Side-chain swaps in a minibinder designed against GrpE

The target was the bacterial protein GrpE.

Target sequence: MTNDENFEIEAAEGKSQEPATDAEDLVAILKERLEMIVAEREALKADFLVTQADFANTRRRIEQKAKDDQKFASQRLITELIPVLDNFERTIRYIEGGVTAEQMLEGIQAVEKQLFGILQKQGVGRISPLGQEFDPERHEAIAIAKSDQPDDTVIEVLETGYTLSDRVVRPARVKVAG

Starting minibinder sequence: GDRDRDRDDDDRRDERREREIGRLIFRILENAIQRRADLILRIAKEKGLDNEEITRAVNRIAQEMIDVLRIRLL

Structure prediction before any mutation:
Amino acid sequence: MTNDENFEIEAAEGKSQEPATDAEDLVAILKERLEMIVAEREALKADFLVTQADFANTRRRIEQKAKDDQKFASQRLITELIPVLDNFERTIRYIEGGVTAEQMLEGIQAVEKQLFGILQKQGVGRISPLGQEFDPERHEAIAIAKSDQPDDTVIEVLETGYTLSDRVVRPARVKVAG
Amino acid sequence: GDRDRDRDDDDRRDERREREIGRLIFRILENAIQRRADLILRIAKEKGLDNEEITRAVNRIAQEMIDVLRIRLL
Repeated sequence: MTNDENFEIEAAEGKSQEPATDAEDLVAILKERLEMIVAEREALKADFLVTQADFANTRRRIEQKAKDDQKFASQRLITELIPVLDNFERTIRYIEGGVTAEQMLEGIQAVEKQLFGILQKQGVGRISPLGQEFDPERHEAIAIAKSDQPDDTVIEVLETGYTLSDRVVRPARVKVAG
Repeated sequence: GDRDRDRDDDDRRDERREREIGRLIFRILENAIQRRADLILRIAKEKGLDNEEITRAVNRIAQEMIDVLRIRLL
């Protein structure tokens, strides 16, 4: 019943001088590596929490000084994105509990909708120019195709674009009439 | 004079330190986002749930978070 254990360990170290001793040494090494990885993960979590706390203190000061400044939006975005990251993690736990592919897609799409709402509140706009005239400052033409639409009309949006405070951060990737 | 330069140097060091903290936060968040996306897709594959719609949606969520965080933190 433990094919993975036998496969991985035996393949890596089966030709050593003392197979039983080498297998026990390999298990000890892997166990120590796992403990080191877990410790590194916990240290990274601790570093994140300390940095988050320092950022929260800086955020408070920035809020007092710079209600007009764009930097405040960055701190607010980080704070609002943490719940999206938490819901990403919650999705993992729901999948482990057993779901259908359609239920999984619906859950992922709900997280995507949550993310978009947060980004919209923070000044992120979507570029979805179906039926509009191609604009090279906001769109990237991936393909040209024959269509009933006038030349240079966007006839398909292959990838939605985004703006941040009216500045294009990702152009829409589109198919245009040609 | 020298005091004006020392104060300007201190302000520049504080700004550089804040940018370094932003880069650290970005690296931590980028790794957390990517690890969760990878885990979701791996579990989906193991359970026979993987398809192109799920893969695109998971990758789009991860990439959108990372891209916007990069712009805001870096």

Every structure and binding outcome here came from computational prediction, and none was measured.

Step 1. Swapping the binder's alanine 57 to leucine and isoleucine 61 to valine was predicted to be helpful. Both sit in its second helix. Ala57 had only grazed the target's Ile108, whereas leucine lay against Ile108, Gln109 and Glu112. The shorter Val61 kept the target's Phe88 and Glu112 but let go of Ile108 and Val111, and binder Glu64 gained contact with target Arg126. Leucine may have filled space that alanine left open, although neither swap was tested alone. The variant became the incumbent, the design on which the next swaps were made.

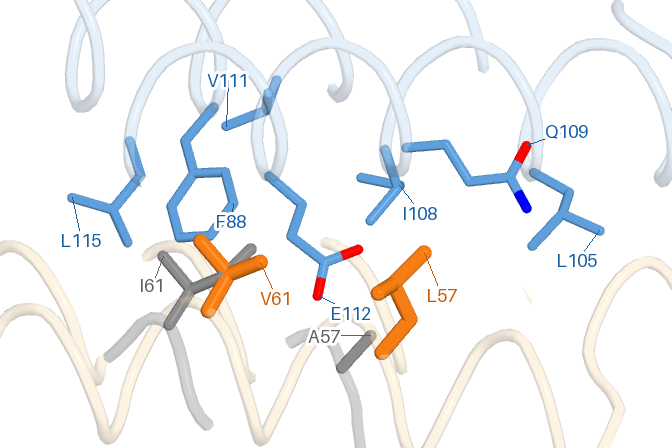
Alanine 57 to leucine and isoleucine 61 to valine near target Phe88, Ile108, Gln109 and Glu112, with old side chains gray, new ones orange and target residues blue. Throughout, dashed lines are the polar contacts of just the one model drawn; only those that persist from model to model count as bonds in the text.

Step 2. With the binder's arginine 36 changed to leucine and methionine 65 to tryptophan, predicted binding was far weaker. Arg36, in the first helix, had rested on the target's Phe88 and formed a salt bridge with Glu89. Met65, in the second, had lain against the target's Val84, Leu85 and Leu115. The variant could not be placed reliably on GrpE. A rigid tryptophan may have been too bulky for a site that held flexible methionine, but the loss of arginine could also have contributed. Both swaps were dropped.

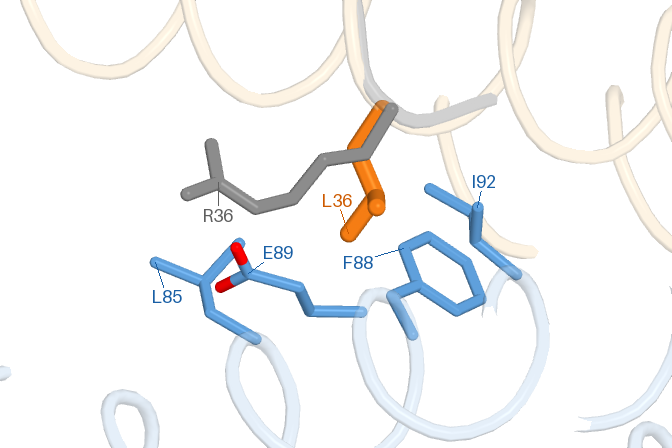
Arginine 36 to leucine, overlaid on the incumbent's pose, beside target Leu85, Phe88, Glu89 and Ile92.

Step 3. Changing isoleucine 25 to valine and lysine 47 to glutamate, both in the binder's first helix, was predicted to be very harmful. Ile25 had just brushed the target's Ile78, while Lys47 had leaned on Ile95 and Glu96. No dependable binding arrangement emerged. A negative charge beside the target's Glu96 was a plausible cause, though the pairing left this unproven. The incumbent was retained.

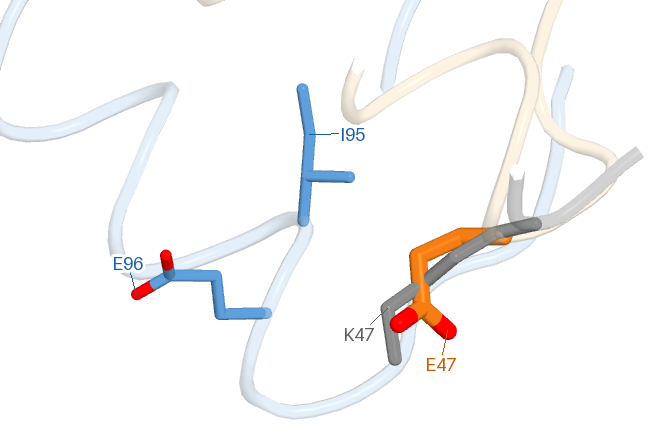
Lysine 47 to glutamate, overlaid on the incumbent's pose, beside target Ile95 and Glu96.

Step 4. A variant taking the binder's glutamate 18 to proline and lysine 47 to valine underperformed badly in silico. Glu18 had made no consistent contact with GrpE, but proline there could have disrupted the first helix. Valine lacked the reach and charge that Lys47 had offered the target's Ile95 and Glu96. The complex was again uncertain, and the variant was discarded. Steps 3 and 4 together hinted that lysine suited this site, without isolating its effect.

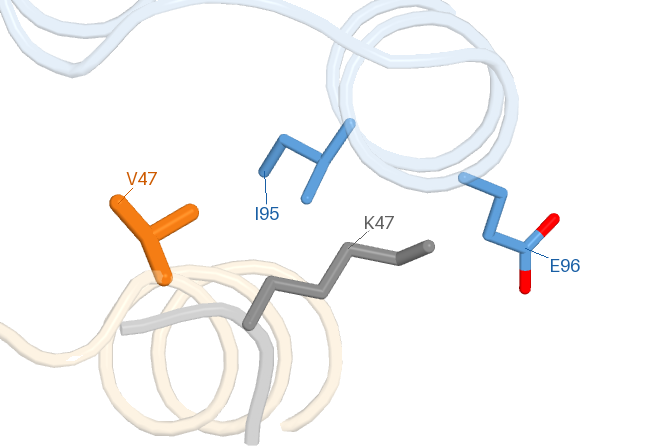
Lysine 47 to valine, overlaid on the incumbent's pose, next to target Ile95 and Glu96.

Step 5. Swapping the binder's alanine 44 to methionine and leucine 57 to alanine gave what was expected to be a much weaker binder. Ala44, in the first helix, had sat against the target's Met104, where a long side chain might not fit. Alanine 57 removed the bulk that had reached the target's Ile108, Gln109 and Glu112. No trustworthy pose was found. Since the starting design had docked with Ala57, crowding at position 44 was a reasonable suspect. Neither swap was kept.

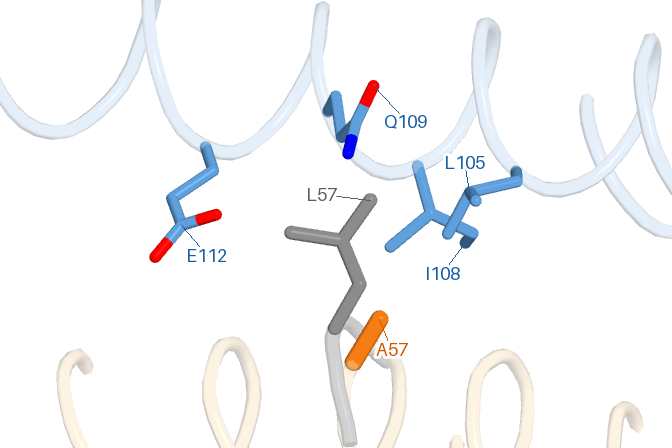
Leucine 57 to alanine, facing target Leu105, Ile108, Gln109 and Glu112.

Step 6. Predicted binding was stronger when the binder's first helix had arginine 36 changed to valine and leucine 39 to arginine. Val36 gave up the salt bridge with the target's Glu89 but still touched that residue and Phe88, and added Leu85. Arg39 lay on the target's Ile92, as leucine had. Binder Ala37 and Val58 also came against target Phe88, and binder Ile43 against Ile92, while contacts with the target's Thr91 and Val99 and between binder Lys47 and target Glu96 lapsed. A compact nonpolar residue at 36 may have let the helices settle around Phe88, with a positive charge still available near Glu89. The pair was carried forward.

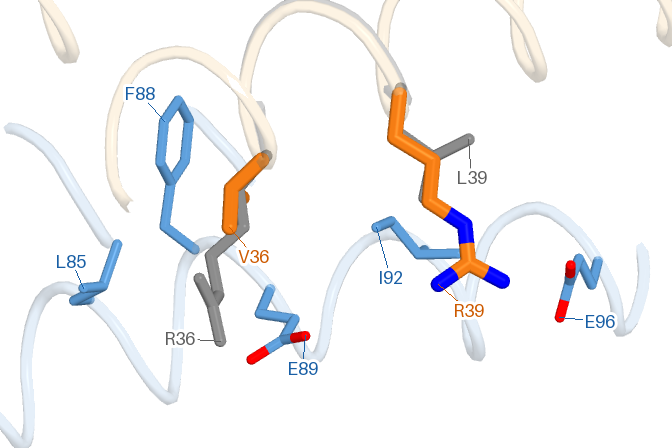
Arginine 36 to valine and leucine 39 to arginine, alongside target Leu85, Phe88, Glu89 and Ile92.

Step 7. Leucine 29 to valine, combined with arginine 39 to lysine in the same binder helix, was predicted to be harmful. Leu29 had touched the target's Ile78, and the shorter valine had no steady partner. Lys39 preserved both the positive charge and the contact with the target's Ile92. The visible loss was therefore at position 29, but a subtler cost of lysine could not be excluded. The incumbent stood.

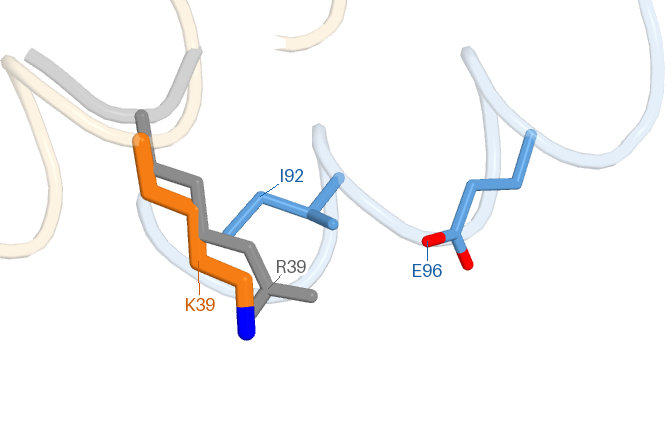
Arginine 39 to lysine near target Ile92 and Glu96.

Step 8. The single swap of the binder's alanine 62 to leucine made predicted binding much weaker. Ala62, in the second helix, had sat against the target's Phe88, and with leucine the binder had no credible docked position. There was probably room for little more than a methyl group beside this aromatic ring, so added hydrophobic bulk became an obstacle. Alanine was retained.

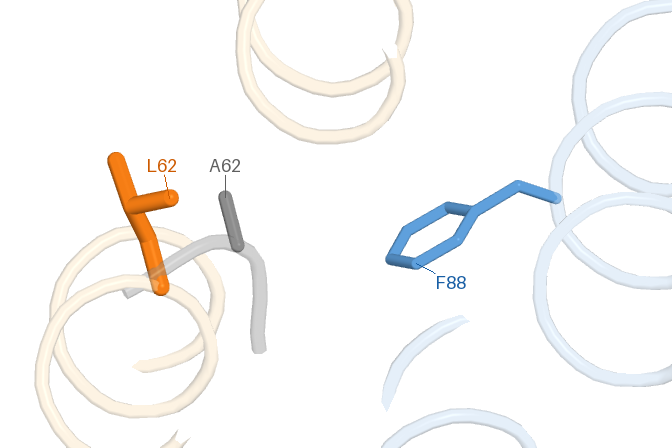
Alanine 62 to leucine beside target Phe88.

Step 9. The binder with glutamate 53 swapped to tyrosine underperformed the incumbent in silico. Glu53, early in the second helix, had rested against the target's Leu105, presumably through its methylene groups. Tyrosine made no lasting contact with GrpE, suggesting that its stiff ring could not lie where the flexible chain had. The swap was not adopted.

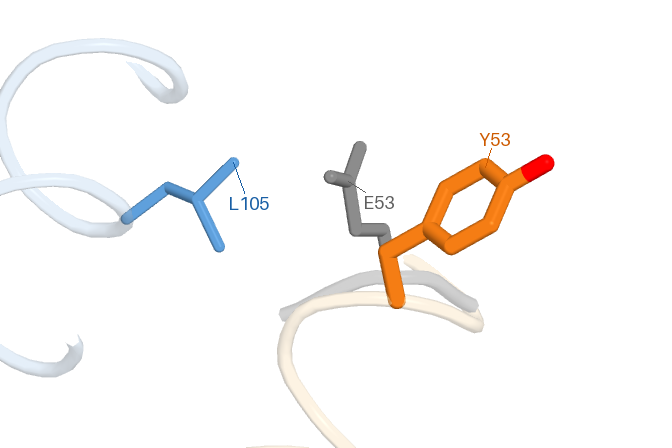
Glutamate 53 to tyrosine near target Leu105.

Step 10. Changing glutamate 64 to threonine in the binder's second helix produced what was expected to be a stronger binder. Glu64 had touched the target's Phe116 and formed a salt bridge with Arg126, but had also been close to the like-charged Glu112. Threonine exchanged these for contact with the target's Leu115, and binder Leu57 re-established contact with target Glu112. Relief of repulsion and new nonpolar packing apparently outweighed the salt bridge. This variant became the incumbent.

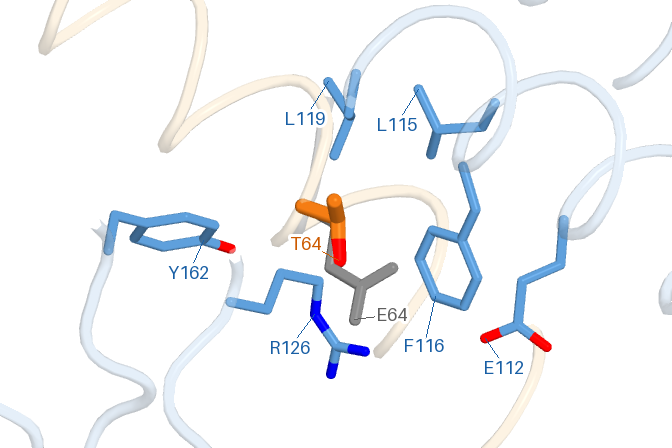
Glutamate 64 to threonine among target Glu112, Leu115, Phe116 and Arg126.

Step 11. The binder swaps alanine 44 to glycine and aspartate 67 to asparagine were together predicted to be severely harmful. Glycine removed the methyl group that had met the target's Met104 and may have loosened the first helix. Asp67, in the second helix, had lain against the target's Tyr162, hydrogen-bonded to it and formed a salt bridge with Arg170, which neutral asparagine could not do. The variant's placement was unreliable, and either swap could have been responsible. Both were abandoned.

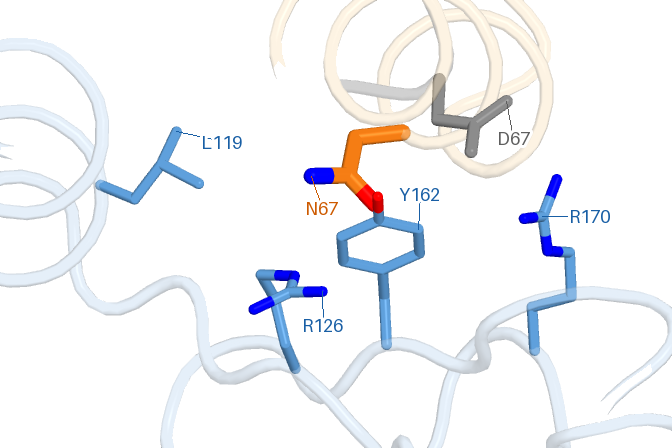
Aspartate 67 to asparagine, overlaid on the incumbent's pose, near target Tyr162 and Arg170.

Step 12. Predicted binding fell sharply with glycine 22 changed to histidine and phenylalanine 26 to asparagine in the binder's first helix. Neither position touched GrpE consistently, before or after. The pose nevertheless shifted: binder Leu29 lost target Ile78, Leu57 lost target Glu112, and the backbone of Arg72 lost its hydrogen bond to target Ser74. Direct contacts at the swapped sites did not explain this, and altered packing within the binder was one possibility. The incumbent was unchanged.

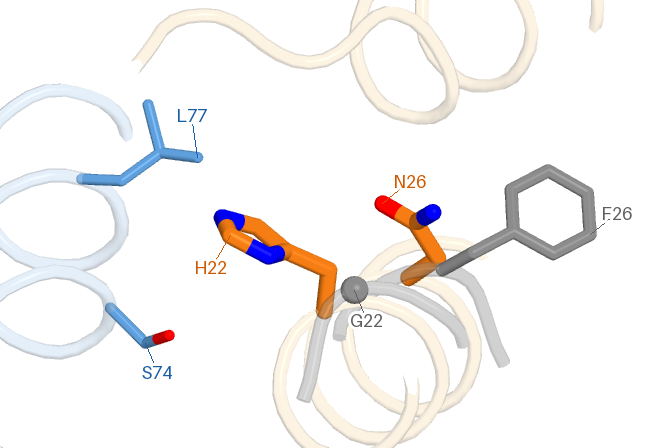
Glycine 22 to histidine and phenylalanine 26 to asparagine, with the old binder overlaid on the new pose and target Ser74 and Leu77 drawn.

Step 13. Swapping the binder's valine 36 to isoleucine and isoleucine 54 to serine was predicted to be essentially harmless. Ile36 met the same target residues as valine: Leu85, Phe88 and Glu89. In the second helix, Ile54 had lain against the target's Ala101, Met104 and Leu105, whereas serine only skimmed the last two. Binder Ile40 and Lys47 regained target Thr91 and Glu96, respectively. Binder Met65 lost target Val84, and binder Arg39 lost a salt bridge it had made with Glu89 in the incumbent. Gains may have offset losses, and the variant was not taken forward.

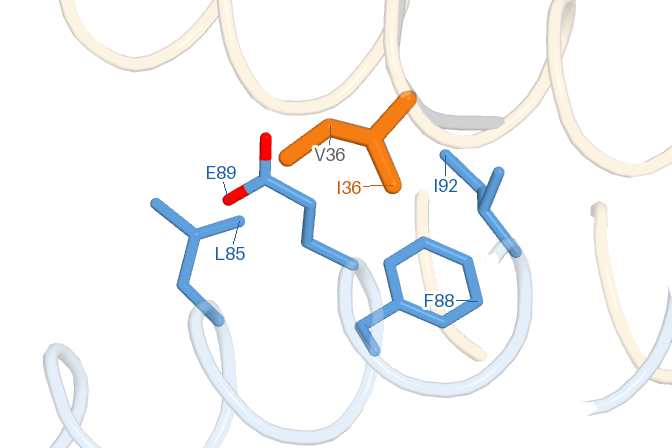
Valine 36 to isoleucine against target Leu85, Phe88 and Glu89.

Step 14. Arginine 72 to methionine, near the end of the binder's second helix, left predicted binding about the same. Methionine kept the backbone hydrogen bond to the target's Ser74 and the contact with Leu77, and also rested against Ser74. Arginine's hydrogen bond to the backbone of target Gln122 disappeared, as did binder Leu29's contact with Ile78 and the salt bridge from binder Arg39 to Glu89. The backbone and a long side chain seemed to matter more here than charge. The incumbent kept its place.

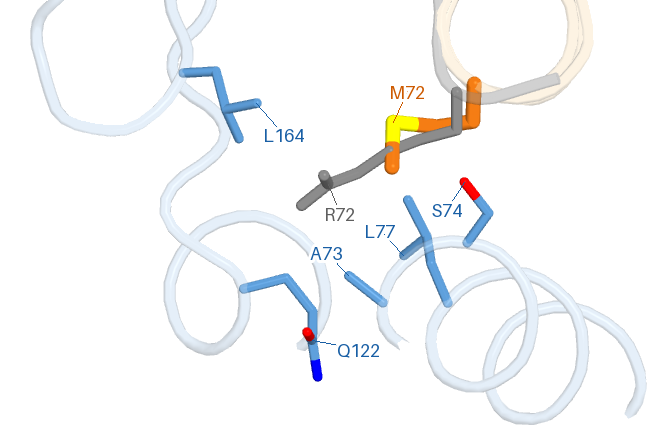
Arginine 72 to methionine near target Ser74, Leu77 and Gln122.

Step 15. Changing the binder's arginine 39 to valine and arginine 70 to tyrosine yielded a design expected to bind far more weakly. Val39 still touched the target's Ile92 but could not pair with Glu89. In the second helix, Tyr70 removed a positive charge near the target's Arg170 yet found no stable contact. Because the Glu89 salt bridge had vanished in steps 13 and 14 without a net penalty, the contacts did not fully account for the decline. Neither swap was retained.

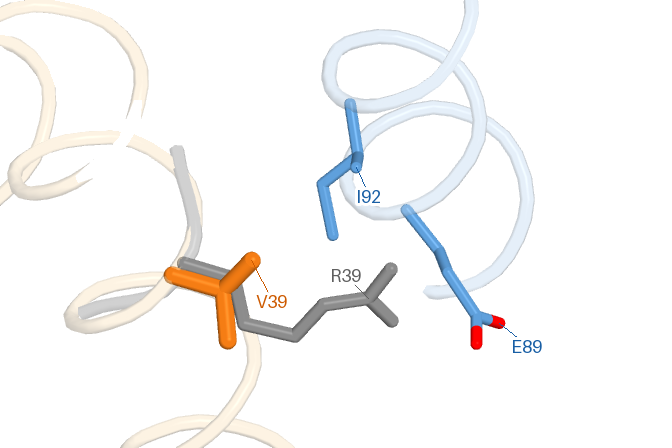
Arginine 39 to valine beside target Glu89 and Ile92.

The best design overall was that of step 10, which carried Val36, Arg39, Leu57, Val61 and Thr64. It far outperformed the starting design in silico, and its interface was predicted with confidence.

Final minibinder sequence: GDRDRDRDDDDRRDERREREIGRLIFRILENAIQRVADRILRIAKEKGLDNEEITRLVNRVAQTMIDVLRIRLL

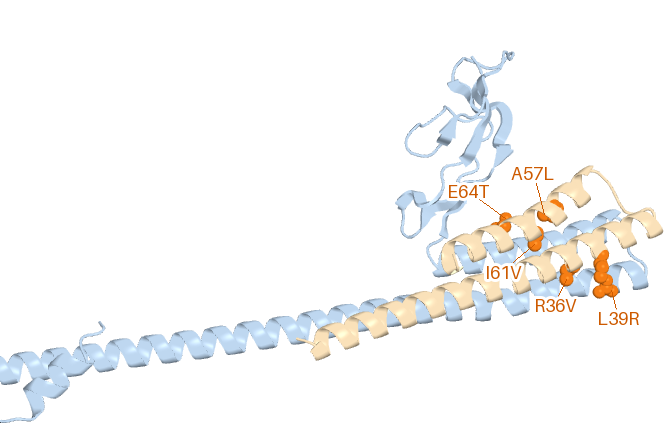
The final complex, with GrpE in pale blue, the binder in pale orange and the side chains that differ from the start as orange spheres.

Overall, the predictions favored a close nonpolar fit along GrpE's helices. Around the target's Phe88, this meant compact binder residues: valine or isoleucine at 36, valine at 58 and 61, and alanine at 37 and 62. Longer hydrophobic side chains extended the interface, with binder Ile40 on target Ile92, Leu57 on Ile108, and Met65 on Val84 and Leu115. A small neutral threonine was preferred to glutamate at binder position 64, near target Glu112, and flexible glutamate to tyrosine at 53. Position 72 accepted arginine or methionine.

On evidence from paired swaps only, the predictions also favored keeping the binder's Ala44 against target Met104, Arg39 and Lys47 near target Glu89 and Glu96, and Asp67 facing target Tyr162 and Arg170. They argued against added bulk at binder position 62 and, less certainly, against bulk at 44 or 65, proline in the first helix, and replacing Gly22 and Phe26, even though those two made no steady contact with the target.